The target is a type VI secretion protein from Sphingomonadaceae, possibly a single domain of it, and the starting design is a 75-residue minibinder.

Target sequence: MIYAVAAIATLAQQCAPEIATEAVVPLVMTESSGDSLKINVNKGPRVRAGSVAEGAAIVRRYVAAGYTVDVGLAQVNSANFARLGVSVEEVFDPCTNLRLASAVLQEGYGLATRHYTGLDAISATYSLYNTGTLTRGFRNGYVGRVWSAAAALGSVQAPPALPVPSTPASDTPASNNGPANDRDSWVVGQIASNDIEVFK

Starting design: SRAEARDAFAAQLVAAALARVAREIGSPEARRIAERLRRAKRLSVLSDEDREFLRRRFSSPDDLFGFVMRRRPLQ

The binder rests mainly on its helices 1 and 4. From helix 1, F9 lies against target Y126, V146, W147 and A150, and R6 forms a salt bridge with target D120. From helix 4, F65, V68 and M69 gather around target I122, and the backbone of V68 hydrogen bonds to that of target A20.

All structures and binding outcomes here are computed predictions, with no affinity measurements behind them. Each trial modifies the best design so far, the incumbent, and is compared with it.

## Trial 1: R70S

Binder R70, in the loop after helix 4, rests against target Y109 and makes a backbone hydrogen bond with target E18. Replacing it with serine gives a predicted gain, and R70S is carried forward.

S70 keeps the backbone bond but gives up Y109. The binder shifts, bringing its F9 onto target I122 and its R71 onto target E18, while its R20 loses hydrogen bonds to the target backbone. The smaller side chain may let the binder settle better on the hydrophobic surface.

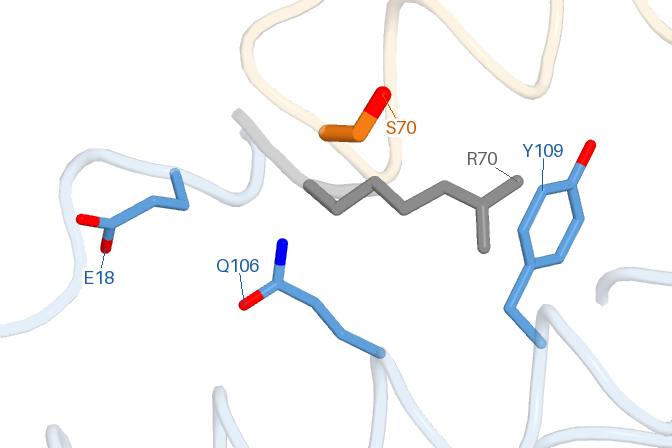
R70S with target E18, Q106 and Y109; in the close-ups the old side chain is gray, the new one orange and the target's residues blue. Only one of the repeated predictions is pictured each time, with dashes for its possible hydrogen bonds; the text goes by what most predictions agree on, which may be fewer bonds.

## Trial 2: Q12R

Q12, on binder helix 1, hydrogen bonds to the backbone of target A150. Arginine here is predicted to be harmful.

R12 only grazes target E22, A150, L153 and G154, and the hydrogen bond disappears. Binder F9 also leaves target I122, and binder A10 leaves target L119. Glutamine's shorter, neutral side chain probably reaches this backbone site more comfortably.

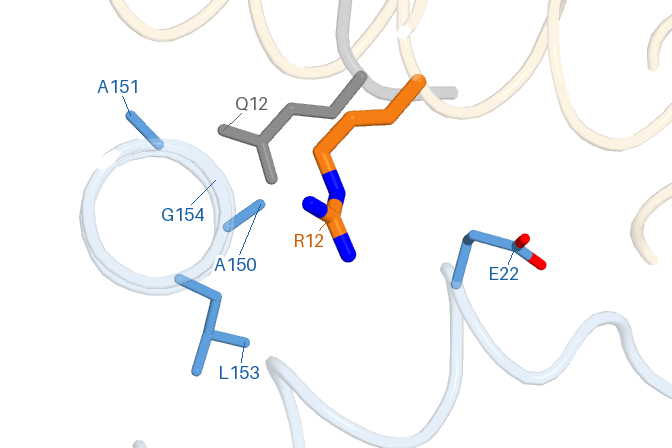
Q12R with target E22, A150, L153 and G154.

## Trial 3: A10L and L46V

A10, on binder helix 1, touches target L119, whereas binder loop residue L46 has no lasting contact with the target. Together the substitutions produce a large predicted loss.

L10 still meets L119, and V46 stays off the interface. Binder F9 trades target I122 for V146, and binder R6 and A8 lose their hold on target L119 and A151, respectively. Leucine may displace helix 1, or valine may disturb the binder's loop; the effects cannot be separated.

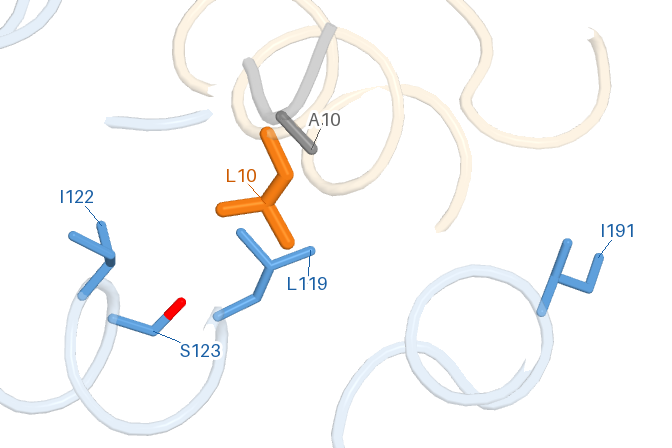
A10L with target L119, I122 and S123.

## Trial 4: L13F

Binder L13, on helix 1, lies against target E22 and A23. With phenylalanine, the result is a predicted loss.

F13 keeps A23 and reaches target I122, but the binder moves. Although its M69 gains a backbone hydrogen bond to target Q106, its Q12 and S70 lose their bonds to target A150 and E18. The ring may be too bulky to fit without disturbing its neighbours.

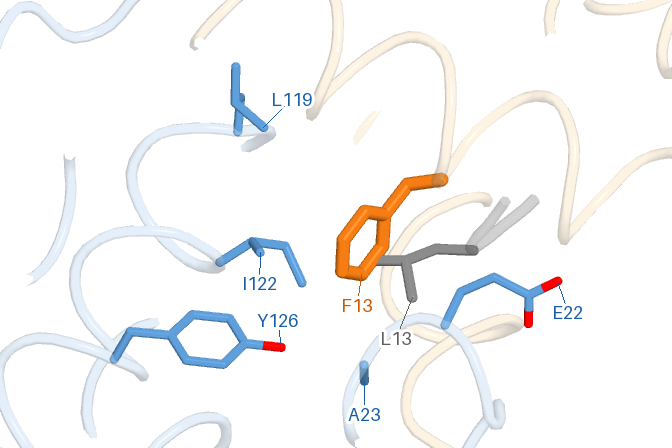
L13F with target E22, A23 and I122.

## Trial 5: E35K

E35, on binder helix 2, makes no sustained contact with the target. Reversing its charge is predicted to be very harmful.

K35 stays clear of the target too, yet the binder shifts and its F9 leaves target I122. The contacts do not explain so large an effect, although altered charge pairing within the binder is one possibility.

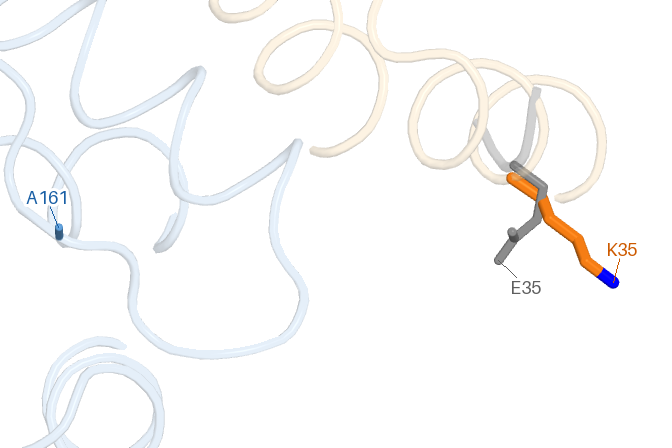
E35K with target A161.

## Trial 6: A5I

Binder A5, early in helix 1, sits against target W147. The model predicts a loss for isoleucine.

I5 touches both W147 and A151 of the target, and binder R6 picks up target I191. However, binder A8 loses A151 and binder Q12 loses its bond to target A150. The branched side chain probably wedges helix 1 out of its close fit.

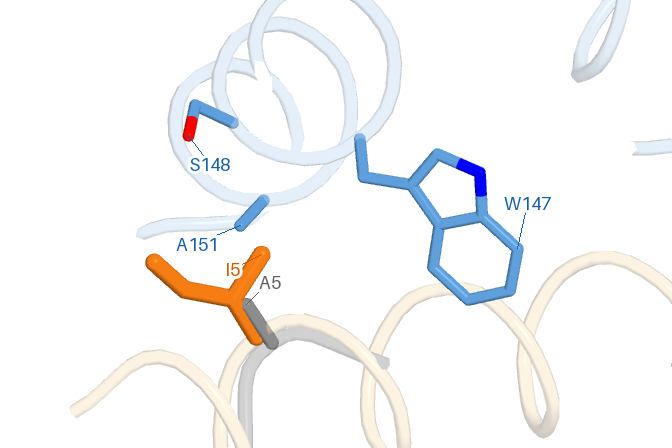
A5I with target W147, S148 and A151, the old binder overlaid on the new pose.

## Trial 7: D48P and M69F

D48, on binder helix 3, lies off the interface, while M69, on helix 4, contacts target I19, Y109, I122 and T125. The pair brings a large predicted gain, and both substitutions join R70S in the incumbent.

F69 keeps methionine's partners and adds target A23, L105 and Y126, while P48 stays away from the target. Binder F67 and S70 now rest on target A20 and Y109, respectively. In exchange, binder L13 loosens from target E22 and A23, and binder G66 loses its backbone bond to Y109.

A rigid aromatic ring plausibly fills this hydrophobic, tyrosine-lined pocket better than methionine. Proline could also help by stiffening the binder, and neither substitution is tested alone.

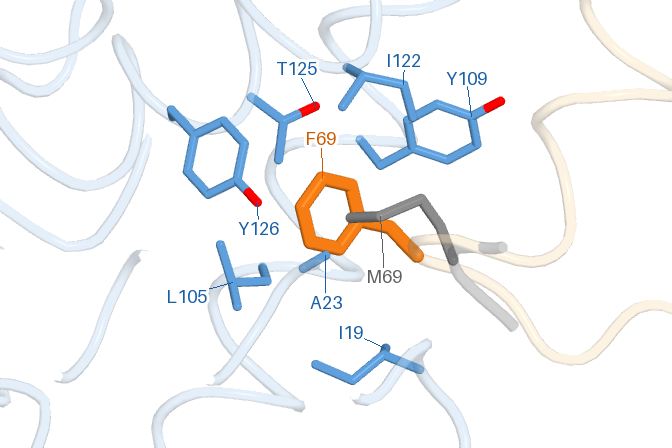
M69F with target I19, A23, L105, Y109, I122, T125 and Y126.

## Trial 8: A8F and F9Y

On binder helix 1, A8 touches target A151, and F9 nestles among target L119, I122, Y126, W147 and A150. Changing both is predicted to be very harmful.

F8 and Y9 retain those partners, and Y9 adds a hydrogen bond to Y126, but the binder shifts and its S70 leaves target Y109. Burying a hydroxyl may cost more than the bond repays, or F8 may crowd a closely fitted spot. Either substitution could be responsible.

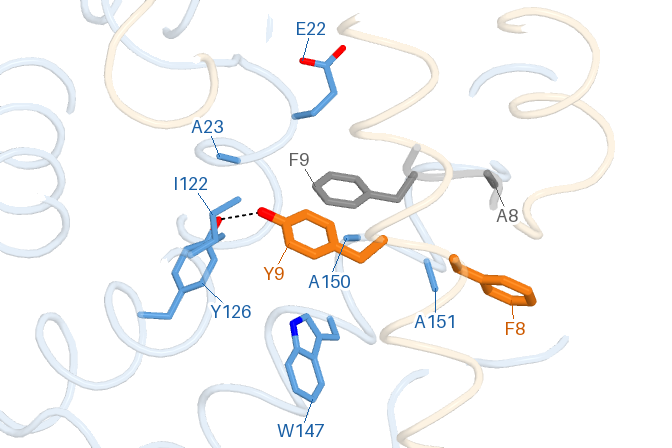
F9Y and A8F with target I122, Y126, W147, A150 and A151.

## Trial 9: R55N

R55, on binder helix 3, has no persistent partner on the target. Asparagine leads to a predicted loss.

N55 only brushes target V188, but helix 4 rearranges. Binder F67 leaves target A20, binder V68 leaves target I122, and the backbone bond to A20 passes from V68 to binder F69. New contacts from binder R71 to target I19 and A20 apparently do not compensate. Arginine may indirectly support the placement of helix 4.

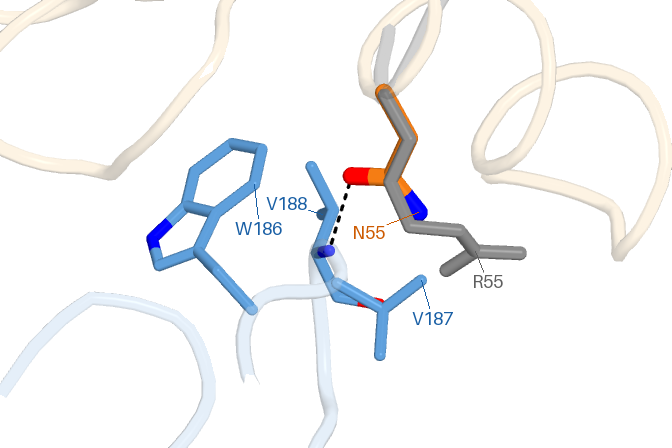
R55N with target W186, V187 and V188, the old binder overlaid on the new pose.

## Trial 10: L13Y

In the incumbent, binder L13 makes only glancing contact with target E22, L119 and I122. A large predicted loss follows its replacement by tyrosine.

Y13 presses on target A23 and I122, and binder R55 and F58 gain contacts at target V198 and F199. Meanwhile binder F67, V68 and S70 lose their packing against target A20, I122 and Y109, respectively. As with phenylalanine, the ring seems to win local contact at the expense of the wider fit.

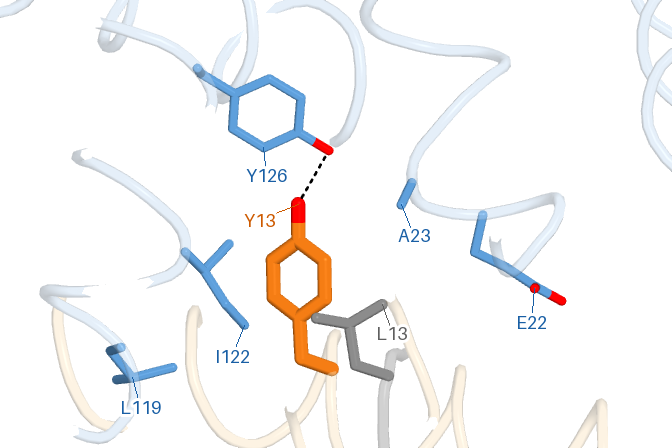
L13Y with target E22, A23, L119 and I122.

## Trial 11: R55Y

Binder R55, which has no regular target contact, now becomes tyrosine. This substitution is predicted to be very harmful.

Y55 lies against target V198 and F199 and hydrogen bonds to the V198 backbone. Yet binder F67, V68 and S70 again lose their packing on target A20, I122 and Y109. The new loop contacts appear to be a poor exchange for those in and just after helix 4.

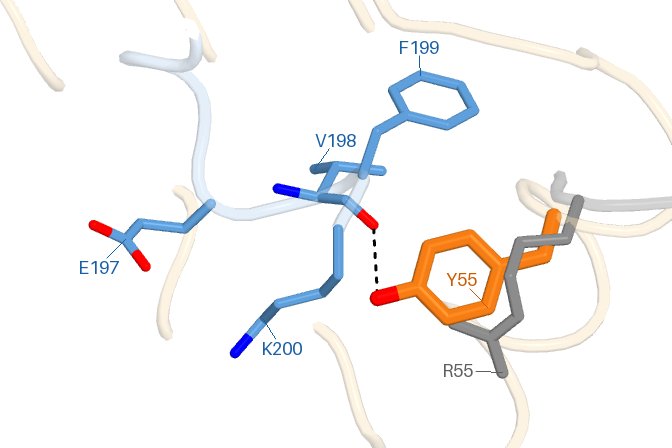
R55Y with target V198 and F199.

## Trial 12: L13D

Aspartate replaces binder L13, which lightly touches target E22, L119 and I122. The predicted loss is large.

The variant cannot be placed reliably on the target, so its contacts are unknown. A carboxylate is probably ill suited to a site between hydrophobic residues and acidic E22. Together with the aromatic variants, this suggests a need for a nonpolar side chain of moderate size.

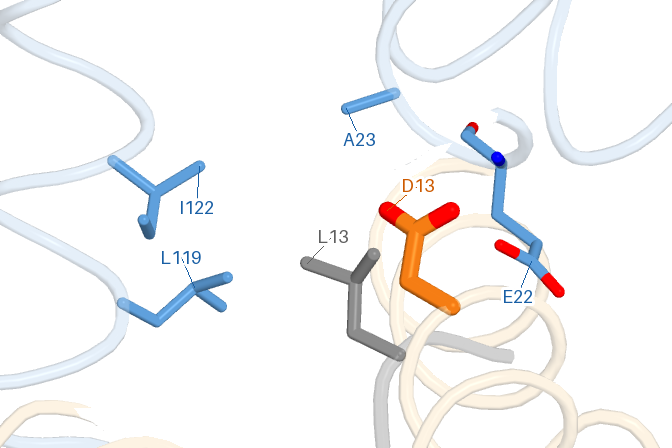
L13D with target E22, A23, L119 and I122, the variant overlaid on the earlier design's pose.

## Trial 13: R6E and F65K

Binder R6, on helix 1, pairs with target D120 and lies along target L119 and W147. Binder F65, on helix 4, covers target G118, L119 and I122. The double substitution is predicted to be very harmful.

No dependable binding arrangement emerges. Glutamate would face a like charge at D120, and lysine would put a charge on a hydrophobic patch. Either could account for the outcome.

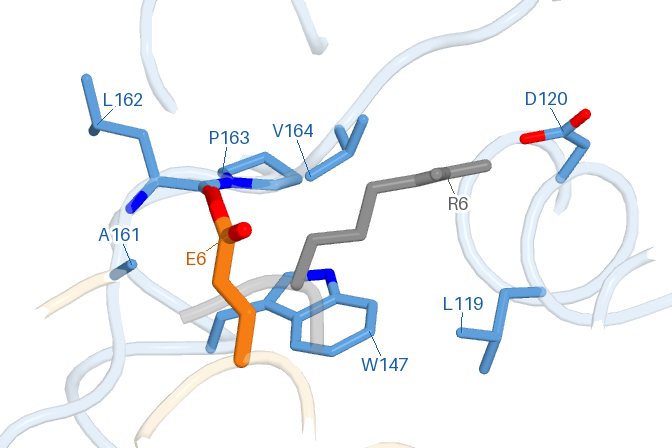
R6E with target L119, D120 and W147.

## Trial 14: A10M and L43A

Binder A10 contacts target L119, and binder loop residue L43 skims target V198. The pair is predicted to be harmless but brings no clear gain, so the incumbent stays.

M10 keeps the L119 contact, and A43 just reaches target V188. Position 10 can apparently hold a longer, flexible side chain, at least alongside L43A, so size alone may not explain the predicted loss with A10L and L46V.

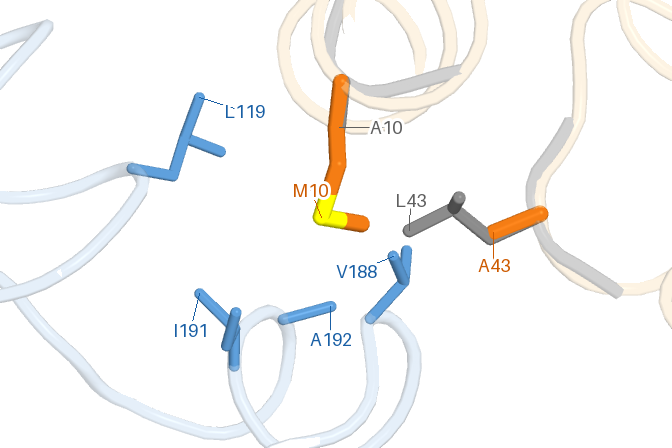
A10M and L43A with target L119, V188 and I191, the old binder overlaid on the new pose.

## Trial 15: P61D

P61, on binder helix 4, rests against target F199. Aspartate in its place yields a predicted loss.

D61 still touches F199, but the binder moves. Its R6 and L13 gain contacts with target I191 and E22, while its F67 and V68 lose target A20 and I122, including the backbone bond to A20. Proline's rigid, nonpolar ring probably suits the aromatic partner better and helps position the helix.

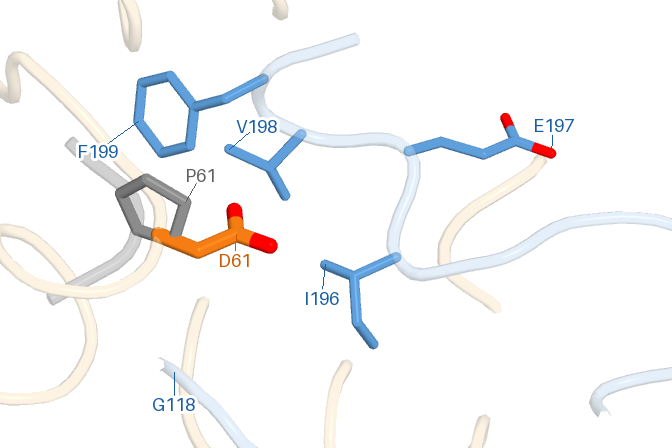
P61D with target G118, V198 and F199.

## Trial 16: G66H

Binder G66, on helix 4, makes only faint contact with target Y109. Histidine is predicted to be harmful here.

H66 both lies against Y109 and hydrogen bonds to it, but binder S70 loses its contact with the same tyrosine. Glycine may be preferred because it leaves room around Y109, although the contacts give no firm explanation.

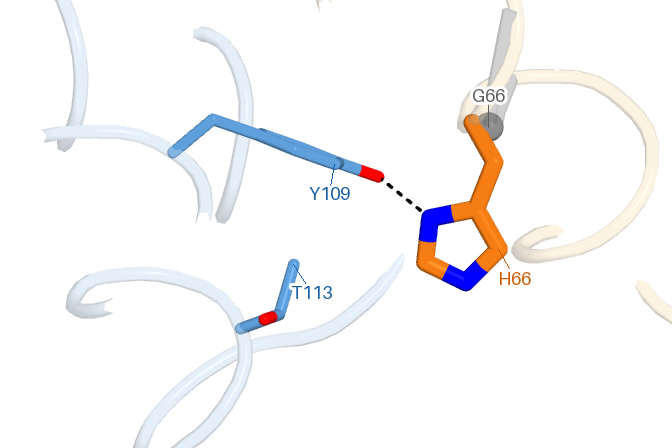
G66H with target Y109 and T113, the old binder overlaid on the new pose.

## Trial 17: R55M

Methionine replaces binder R55, which holds no consistent contact with the target. The outcome is a large predicted loss.

M55 meets target D182, while binder P61, F67 and V68 come away from target F199, A20 and I122, respectively. Asparagine, tyrosine and methionine all cost the same F67 and V68 packing despite their different chemistry. This supports an indirect role for arginine, whose mechanism remains unclear.

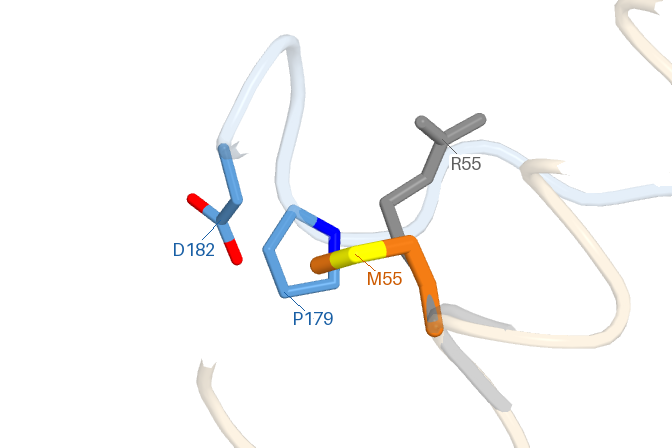
R55M with target P179 and D182, the old binder overlaid on the new pose.

## Trial 18: L64I and F67Y

On binder helix 4, L64 touches target F199 and F67 touches target A20. Though chemically conservative, these substitutions together are predicted to be very harmful.

I64 only grazes target V187, and Y67 has no lasting partner. Binder F69 gains a backbone hydrogen bond to target Q106, but binder F9 loses target L119 and I122, and binder P61 loses F199. Isoleucine's branching or tyrosine's hydroxyl may unsettle helix 4, with effects reaching helix 1.

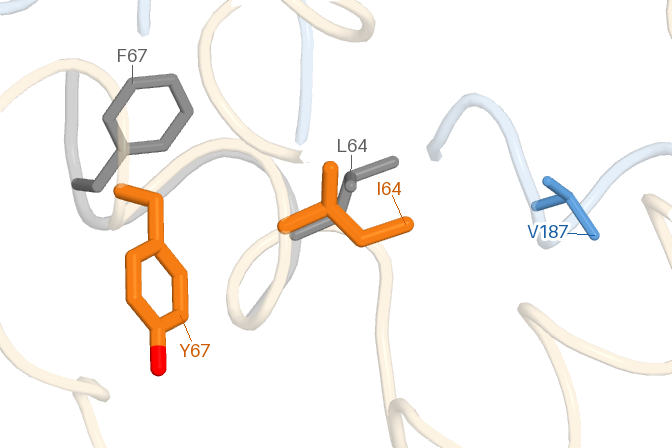
F67Y and L64I with target V187, the old binder overlaid on the new pose.

## The final design

The best design is the incumbent from trial 7, carrying D48P, M69F and R70S. It shows a large predicted gain over the start, and its interface is modelled with confidence.

Final sequence: SRAEARDAFAAQLVAAALARVAREIGSPEARRIAERLRRAKRLSVLSPEDREFLRRRFSSPDDLFGFVFSRRPLQ

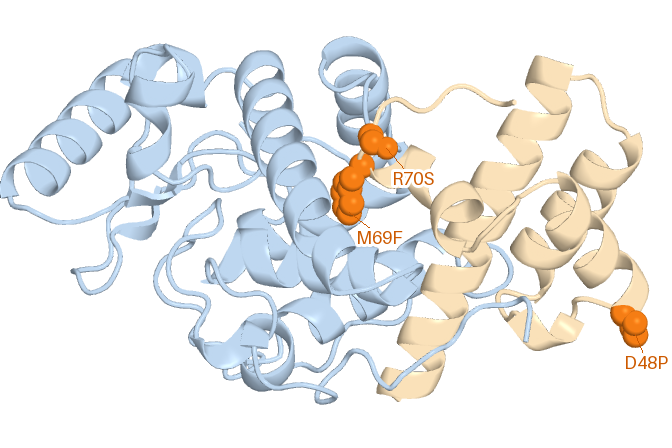
The whole final complex, with the target pale blue, the binder pale orange and the side chains that differ from the start as orange spheres.

## What this target wants from a binder

The predictions favor a hydrophobic core built around target I122. Binder F69 fills the pocket formed with target I19, A23, L105, Y109, T125 and Y126, binder F9 spans target L119 to W147, and binder F65 and V68 add nonpolar cover. At the edges, the favored design sets its P61 and L64 against target F199 and its F67 against target A20.

Its polar anchors are the salt bridge from binder R6 to target D120 and hydrogen bonds from binder Q12, D62 and V68 to the backbones of target A150, G118 and A20. The predictions also favor small residues at binder positions 5, 66 and 70, leucine at 13, and keeping E35 and R55, although neither steadily touches the target.

They argue against rings or negative charge at binder position 13, aspartate at 61 and, from paired substitutions only, added hydroxyls or charge in the hydrophobic interface. A new contact or hydrogen bond often accompanies a predicted loss when it displaces the existing fit of helices 1 and 4.